# A minibinder on the helices and loops of a C40 peptidase

The binder covers a mixed surface on a C40 family peptidase from Saprospiraceae. Leucines, prolines and phenylalanines from the target's helices and loops form a nonpolar patch, with lysines and glutamates around it. The binder, a helical protein of 78 residues, lays its first two helices across this patch.

Target sequence: MDLLAPVQTSDGLKYLPFGSKLGNAEKTIIKNQSAERKMYEVSKILELVSKFENAPYLWGGKTILGMDCSGLMQLIHKPFSIDLPRNASQQEMAGDLITFGSHRAGDVAFFANENNKVVHVGILSSTDSIWHASGCVRLDGFILEGILNRDTDLISHRLYSIRRFA

Starting binder: QSPYEQNIKIMLSIFEEFPEFMEFYIEELVEMLEDKAELEKLSKSTLRSILKALKEFNSKYGDYYQDVIDYIEYLLSQ

Predicted structure:
Amino acid sequence: MDLLAPVQTSDGLKYLPFGSKLGNAEKTIIKNQSAERKMYEVSKILELVSKFENAPYLWGGKTILGMDCSGLMQLIHKPFSIDLPRNASQQEMAGDLITFGSHRAGDVAFFANENNKVVHVGILSSTDSIWHASGCVRLDGFILEGILNRDTDLISHRLYSIRRFA
Amino acid sequence: QSPYEQNIKIMLSIFEEFPEFMEFYIEELVEMLEDKAELEKLSKSTLRSILKALKEFNSKYGDYYQDVIDYIEYLLSQ
């Protein structure tokens, strides 16, 4: 992580290490740079997840390279210091709750069974598409009802909630 | 190719394209390499690529995985 960033001050542009003493105007500049950093991190997360396309499960293994849905979320967020818990239901309890319609690329969507138990998770590549591990890592449609499987045109997973971690 | 070899190649391609991510994923790769029966089935090309990644990691961070390197070099010498 790059901890040195440009900060506009009354004396012009300066490069300051993280944790430098700042005034209110400088705090506003740092906030905007943090938003730019988060947008960069989302684009990198999405590039990273696409590298796993068609990666199969290694079921029975002890490594998250086994590509189950929540393990994939852990893998792709790990380089960005977003340490997610192992299970999808635990992951769903973190981050900011996002209303459908306000979601964007990089948001993480959670899906429930008939008993409203969270059992699946994926990351949005756009407002209407989602990367998830279901048999393999695959890109499918995303609508209000849930994941729209591109091969069958059927809803494969029913939407429960959307969270924003980055 | 096997799912084992496919997943190893995916990780290696990530290291090639995003070398800065290697430190976060190298432990995952090494855990996969503990399955010696699967490791012995890998192509020599894949074994050489694993060696390259491990040696690059060691050159930057110290000799953390020398025993794995030694075993793969043994396999390549067969």
């Amino acid at each position: 992580m790059d901890l040195l960033a440009p900060v506009q001050t009354s004396d012009g542009l300066k490069y300051l290490p993280f944790g430098s003493k700042l005034g209110n105007a400088e705090k506003t500049i740092i906030k905007n740079q943090s938003a730019e950093r988060k947008m960069y991190e989302v684009s990198k997360i999405l590039e990273l997840v696409s590298k796993f396309e068609n990666a199969p499960y290694l079921w029975g293994g002890k490594t998250i390279l086994g590509m189950d849905c929540s393990g994939l979320m852990q893998l792709i967020h790990k380089p960005f210091s977003i340490d997610l818990p192992r299970n999808a239901s635990q992951q769903e309890m973190a981050g900011d709750l996002i209303t459908f319609g306000s979601h964007r690329a990089g948001d993480v969507a959670f899906f429930a069974n008939e008993n409203n138990k969270v059992v699946h998770v994926g990351i949005l590549s756009s407002t209407d598409s989602i990367w998830h591990a279901s048999g393999c890592v695959r890109l499918d449609g995303f609508i209000l009802e849930g994941i729209l499987n591109r091969d069958t045109d059927l809803i494969s997973h029913r939407l429960y909630s959307i969270r924003r971690f980055a | 190719q096997s799912p084992y070899e496919q997943n190893i190649k995916i990780m290696l391609s990530i290291f090639e394209e995003f070398p800065e991510f290697m430190e976060f994923y190298i432990e995952e790769l090494v855990e996969m390499l503990e399955d010696k029966a699967e490791l012995e089935k890998l192509s020599k090309s894949t074994l050489r690529s694993i060696l390259k990644a491990l040696k690059e990691f060691n050159s930057k961070y110290g000799d953390y995985y020398q025993d794995v390197i030694d075993y793969i070099e043994y396999l390549l010498s067969q």

All structures here are models, and every effect on binding comes from calculation, not experiment. Each trial edits the template, meaning the best design so far, and is compared with it.

## The patch around the target's L48 and F52

Trial 1 makes M11->F/F18->L/F24->D, and predicted affinity increases. In helix 1, position 11 trades the target's L65 for its F52, an aromatic partner for the new ring. The smaller leucine in the following loop keeps the target's E47 and K51 but lets go of K44. In helix 2, D24 still lies against the target's P79, without the old backbone hydrogen bond to K78. The binder also shifts, and its E28 forms a salt bridge with that lysine. No edit can be credited alone, and all three enter the template.

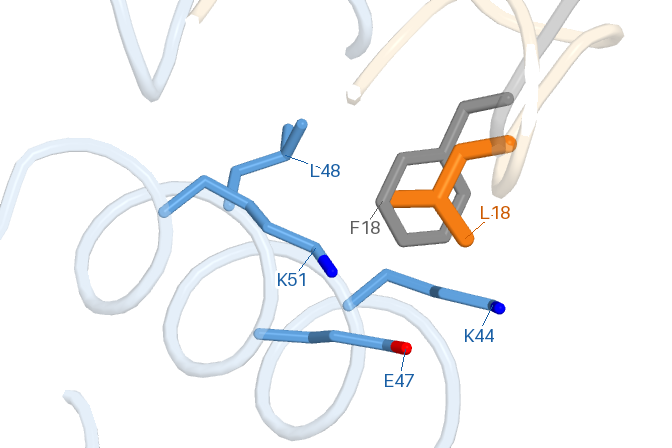
F18->L beside the target's K44, E47, L48 and K51, with the old side chain in gray, the new one in orange and target residues in blue. Dashes in these pictures mark polar contacts in a single prediction; some don't hold up in repeat predictions, and the text doesn't count them.

Trial 2, N7->R/I14->Y/E28->Q, is strongly disfavored by the calculation. The variant cannot be placed reliably, so any explanation rests on the template. There, N7 only grazes the target, I14 nestles among the target's L48, K51 and F52, and E28 pairs with K78. Tyrosine may be too bulky for that niche, and glutamine lacks the charge for a salt bridge.

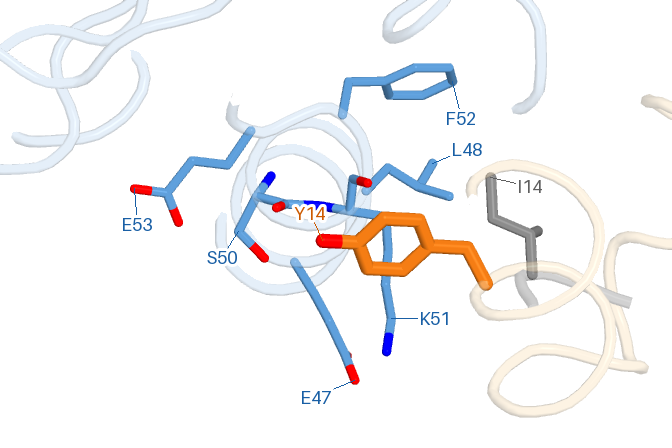
I14->Y near the target's L48, K51 and F52, with the variant overlaid on the template's pose.

With I14->S/D35->Y/E38->R in trial 3, predicted affinity decreases sharply. The binder moves, and the small, polar serine retains the target's K51 but loses L48 and F52. The binder's D35 and E38, in a loop and helix 3, both rested on the target's W59. Now the tyrosine just brushes the target's F18, and the arginine has no lasting partner. Lost nonpolar contact at either site could be responsible.

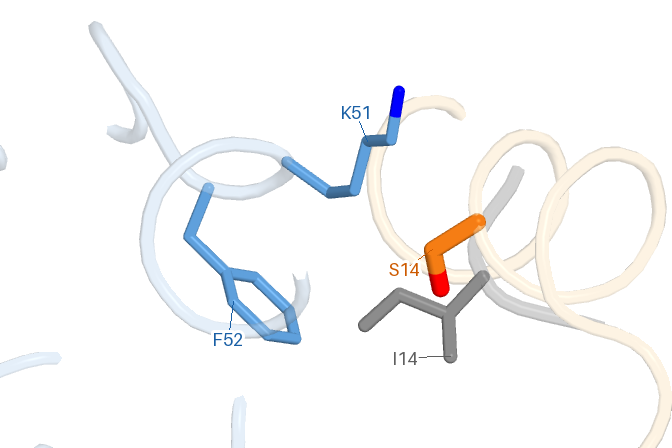
I14->S by the target's K51 and F52, with the old binder overlaid on the new pose.

Trial 4 tries P3->L/F21->K, which the calculation heavily disfavors. No dependable pose emerges. In the template, P3 in helix 1 meets the target's P56, while F21 in helix 2 sits among its K44, L48, P79 and F80. Putting a positive charge into this largely nonpolar site, beside a lysine, is the likelier culprit.

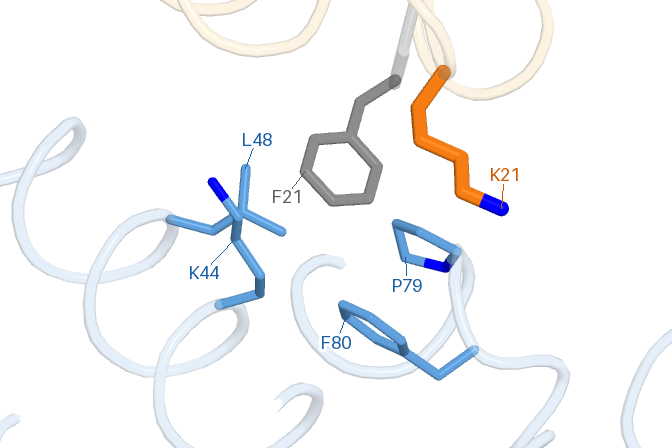
F21->K among the target's K44, L48, P79 and F80, with the variant superimposed on the template's pose.

Trial 5 brings I14->E/E17->K/D35->L and a large decrease in predicted affinity. The binder's position is again uncertain. Glutamate would put a charge against the target's L48 and F52, lysine would turn the salt bridge with its K51 into repulsion, and leucine replaces an aspartate lying on W59. Aromatic, small and acidic replacements for I14 have now all fared poorly, though always alongside other edits.

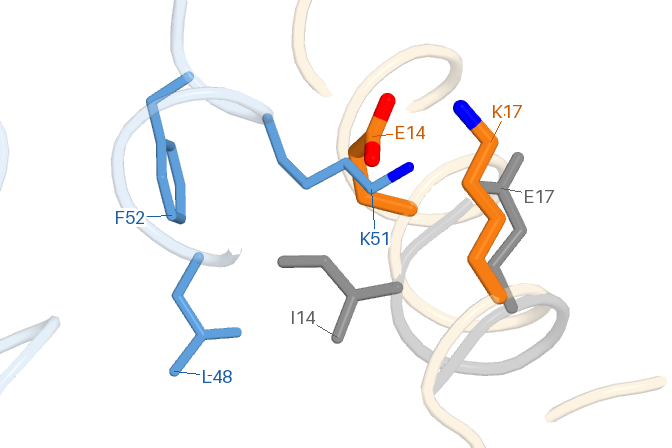
I14->E and E17->K near the target's L48, K51 and F52, with the variant overlaid on the template's pose.

## Helix 2 and its neighbors

In trial 6, F11->N/D24->M lowers predicted affinity substantially. The pose shifts, and asparagine makes no consistent contact where phenylalanine met the target's F52. Methionine keeps the target's P79 and adds K78, but removes a negative charge near that lysine. Either the lost ring or the lost charge could outweigh the added packing.

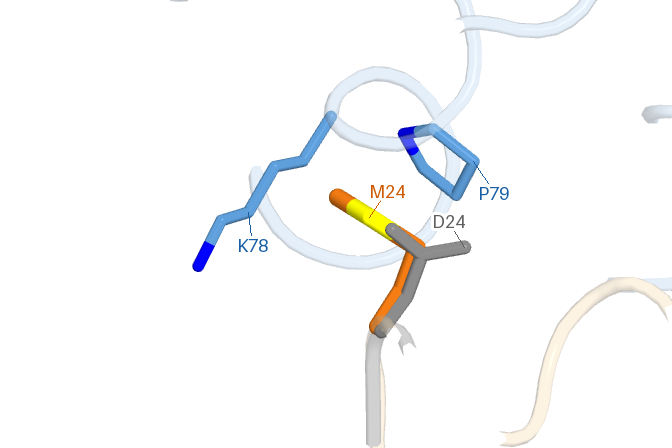
D24->M at the target's K78 and P79, with the old binder superimposed on the new pose.

The calculation strongly disfavors trial 7, M32->F/E38->N. In the template, the binder's M32 skims the target's W59 and its E38 rests against it. The variant has no trustworthy pose. A rigid ring may fit poorly where methionine can flex, and asparagine may be too short to reach W59, but these modest contacts hardly explain so large an effect.

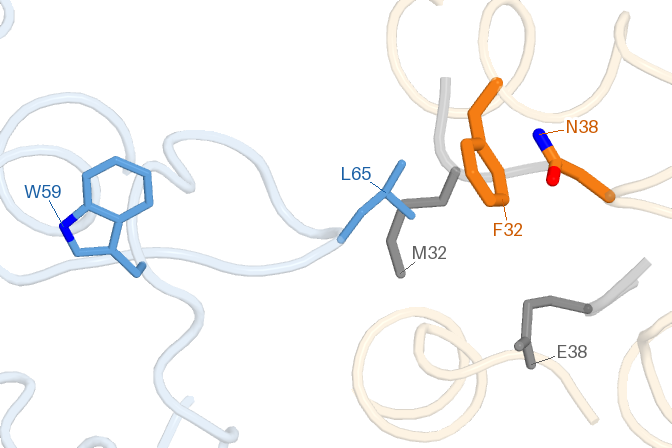
M32->F and E38->N near the target's W59 and L65.

Trial 8 is the single edit E20->D, and predicted affinity decreases. The binder's glutamate forms a salt bridge with the target's K44, whereas aspartate finds no stable partner. The charge is the same and the side chain one carbon shorter, so reach appears to matter here.

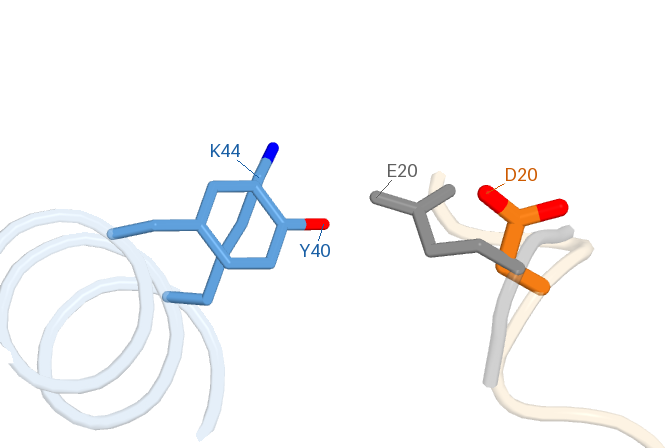
E20->D beside the target's Y40 and K44.

## Helix 1, along the target's K51 and P56

Q6->M, in trial 9, leaves predicted affinity about the same. The binder's glutamine hydrogen-bonds to the backbone of the target's N54, while methionine leans on P56 instead. A polar contact seems to be exchanged for a nonpolar one of similar worth, and the template keeps Q6.

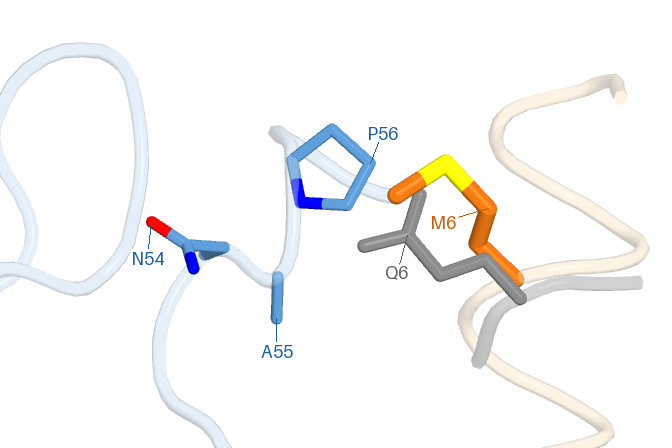
Q6->M next to the target's N54, A55 and P56.

Trial 10 combines Q6->R/E17->D and is favored by the calculation. Arginine preserves the hydrogen bond to the target's N54 backbone. Aspartate keeps the salt bridge with the target's K51 and also packs against it. As the binder resettles, its S13 gains a hydrogen bond to K51 and its E20 engages the target's K38. A shorter acid may allow a snugger fit here, although the effects of the two edits cannot be separated. Both join the template.

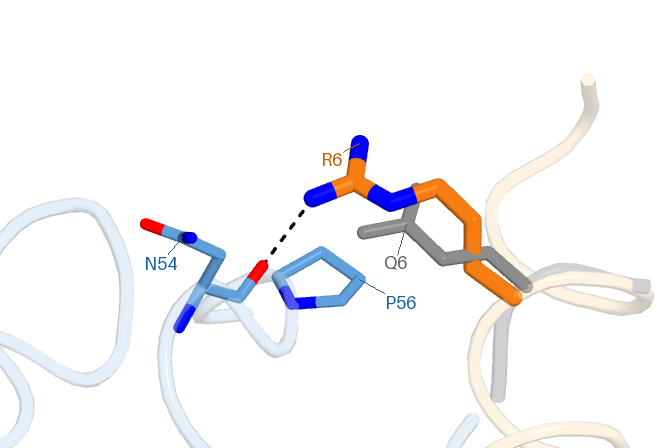
Q6->R by the target's N54 and P56, with the old binder overlaid on the new pose.

Predicted affinity decreases in trial 11, with I10->L/Y61->T. The binder's isoleucine touches the target's F52 and A55, but leucine reaches only F52, and in the shifted pose the binder's F11 loses F52. Position 61, in helix 4, has no regular target contact before or after. Isoleucine's branching may suit the site better, though removing the tyrosine could also affect the binder's fold.

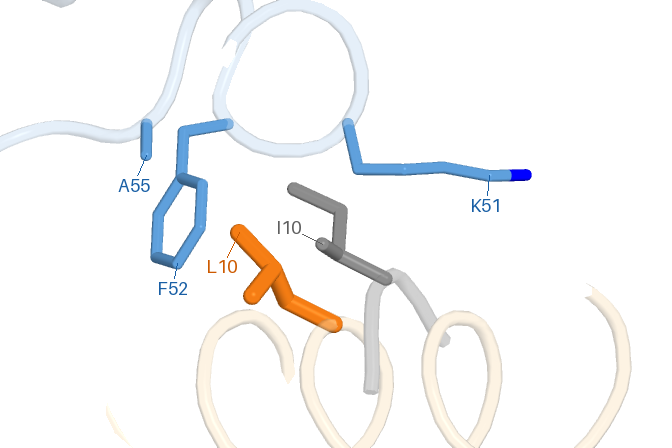
I10->L near the target's K51, F52 and A55.

Trial 12, P3->R/L18->I, is neither favored nor disfavored. Arginine gives up proline's contact with the target's P56, while isoleucine adds the target's L48 to E47 and K51. The binder shifts, its I10 and F11 leaving F52 and its Y61 reaching the target's A35 and E36. Gains and losses apparently balance, and the template stays as it is.

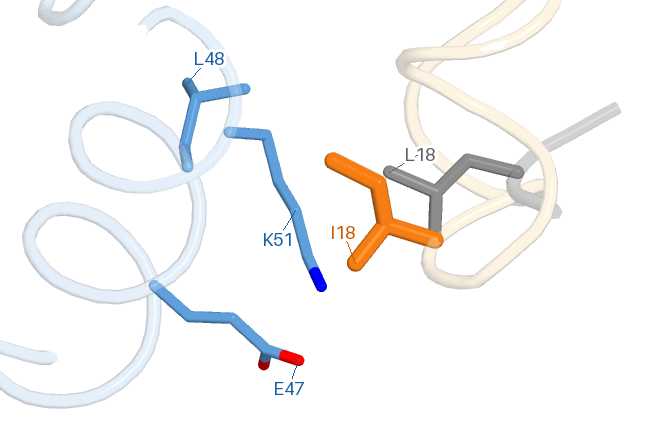
L18->I beside the target's E47, L48 and K51.

Trial 13 makes N7->M, and predicted affinity increases. In the current template, the asparagine contacts the target's L65. Methionine instead settles against its P56, I64 and M67, and a shift in pose returns the binder's E38 to the target's W59. A flexible, uncharged side chain plausibly suits these nonpolar loop residues better than an amide, or the arginine included in trial 2. This edit earns the credit by itself and is carried forward.

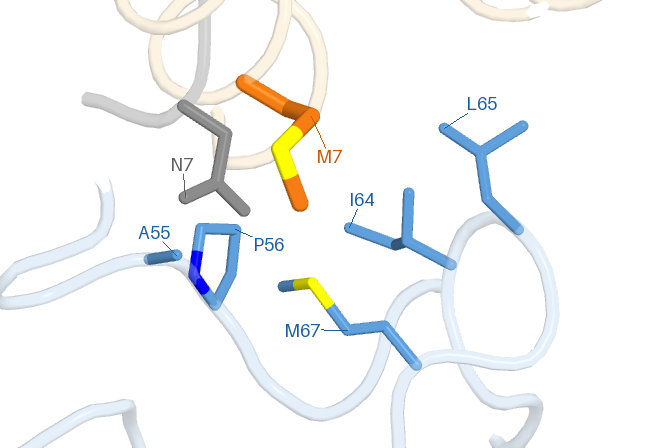
N7->M among the target's A55, P56, I64, L65 and M67.

## From helix 2 to the outer helices

For S49->K in trial 14, predicted affinity is essentially unchanged. Neither side chain at this helix 4 position holds a contact with the target. The pose adjusts, with the binder's M32 gaining the target's I64 and its Y4 and E38 losing W59, to no net effect. The template retains serine.

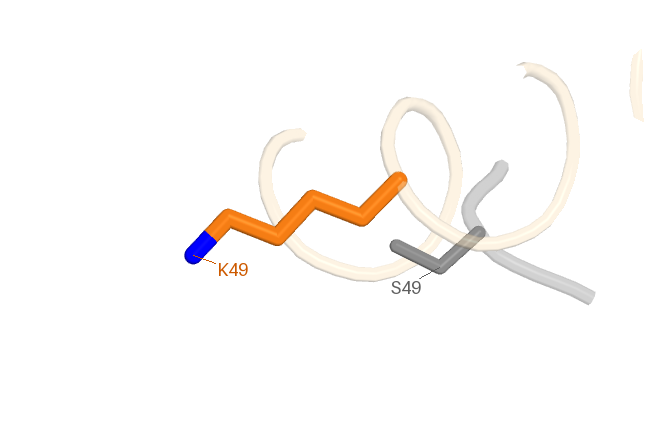
S49->K, with no target residue close enough to show.

Trial 15, F21->L/K36->S/E38->D, is disfavored by the calculation. Leucine holds on to the target's L48 and P79 but misses K38 and F80, which the ring reached. In helix 3, the shorter serine and aspartate lose the target's F18 and W59, respectively. Each edit trims a contacting side chain, so the cost may be shared.

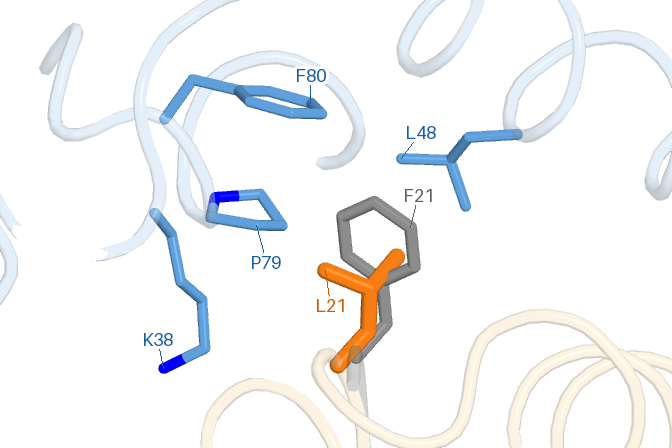
F21->L with the target's K38, L48, P79 and F80.

I72->V makes no appreciable difference to predicted affinity in trial 16. Neither residue at this helix 5 position engages the target. The binder's Y4 slips off the target's W59 and its L18 off L48, apparently at little cost. The edit is not kept.

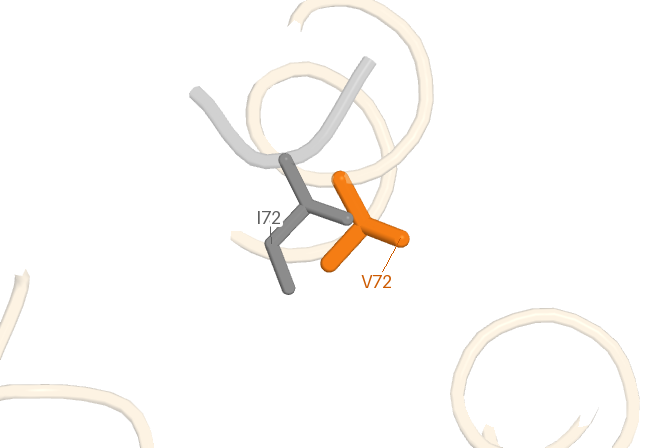
I72->V, with no target residue near enough to draw.

## The interface as a whole

The best design is the template from trial 13, carrying Q6->R/N7->M/M11->F/E17->D/F18->L/F24->D. Its predicted affinity is far higher than that of the starting binder, and its interface is modelled with confidence.

Final binder: QSPYERMIKIFLSIFEDLPEFMEDYIEELVEMLEDKAELEKLSKSTLRSILKALKEFNSKYGDYYQDVIDYIEYLLSQ

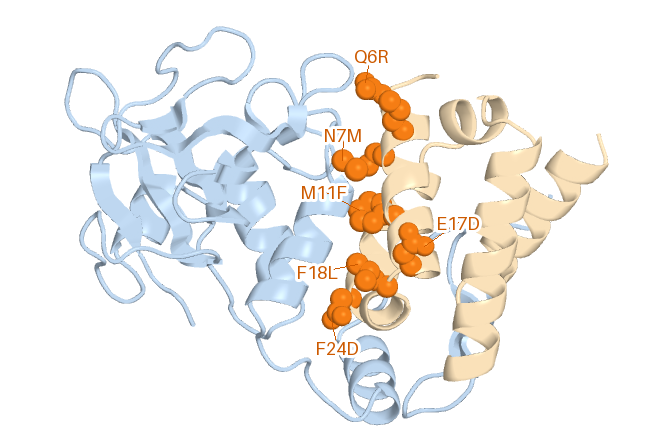
The final complex, with the target in pale blue, the binder in pale orange and side chains that differ from the start as orange spheres.

The predictions favor a nonpolar center on the binder's first two helices. The clearest evidence is for methionine at position 7, against the target's P56, I64 and M67. Trials with several edits also point to branched I10 and I14 and aromatic F11 around the target's F52, and to a full phenylalanine ring at position 21, between its L48, P79 and F80. The binder's Y25 lies on the same patch but is never varied.

Around that center, the calculation prefers acids facing the target's lysines: the binder's D17 at K51, E20 at K44, D24 at K38 and E28 at K78. Length matters as well as charge, since position 20 does better with glutamate while aspartate serves at 17. Positions 3, 6, 18, 49 and 72 appear more tolerant.

The predictions argue against polar, charged or oversized residues at position 14, a polar residue at 11, a charged or smaller one at 21, and a positive charge facing the target's K51. Edits to the binder's E38, near the target's W59, also call for caution, although none is tested alone.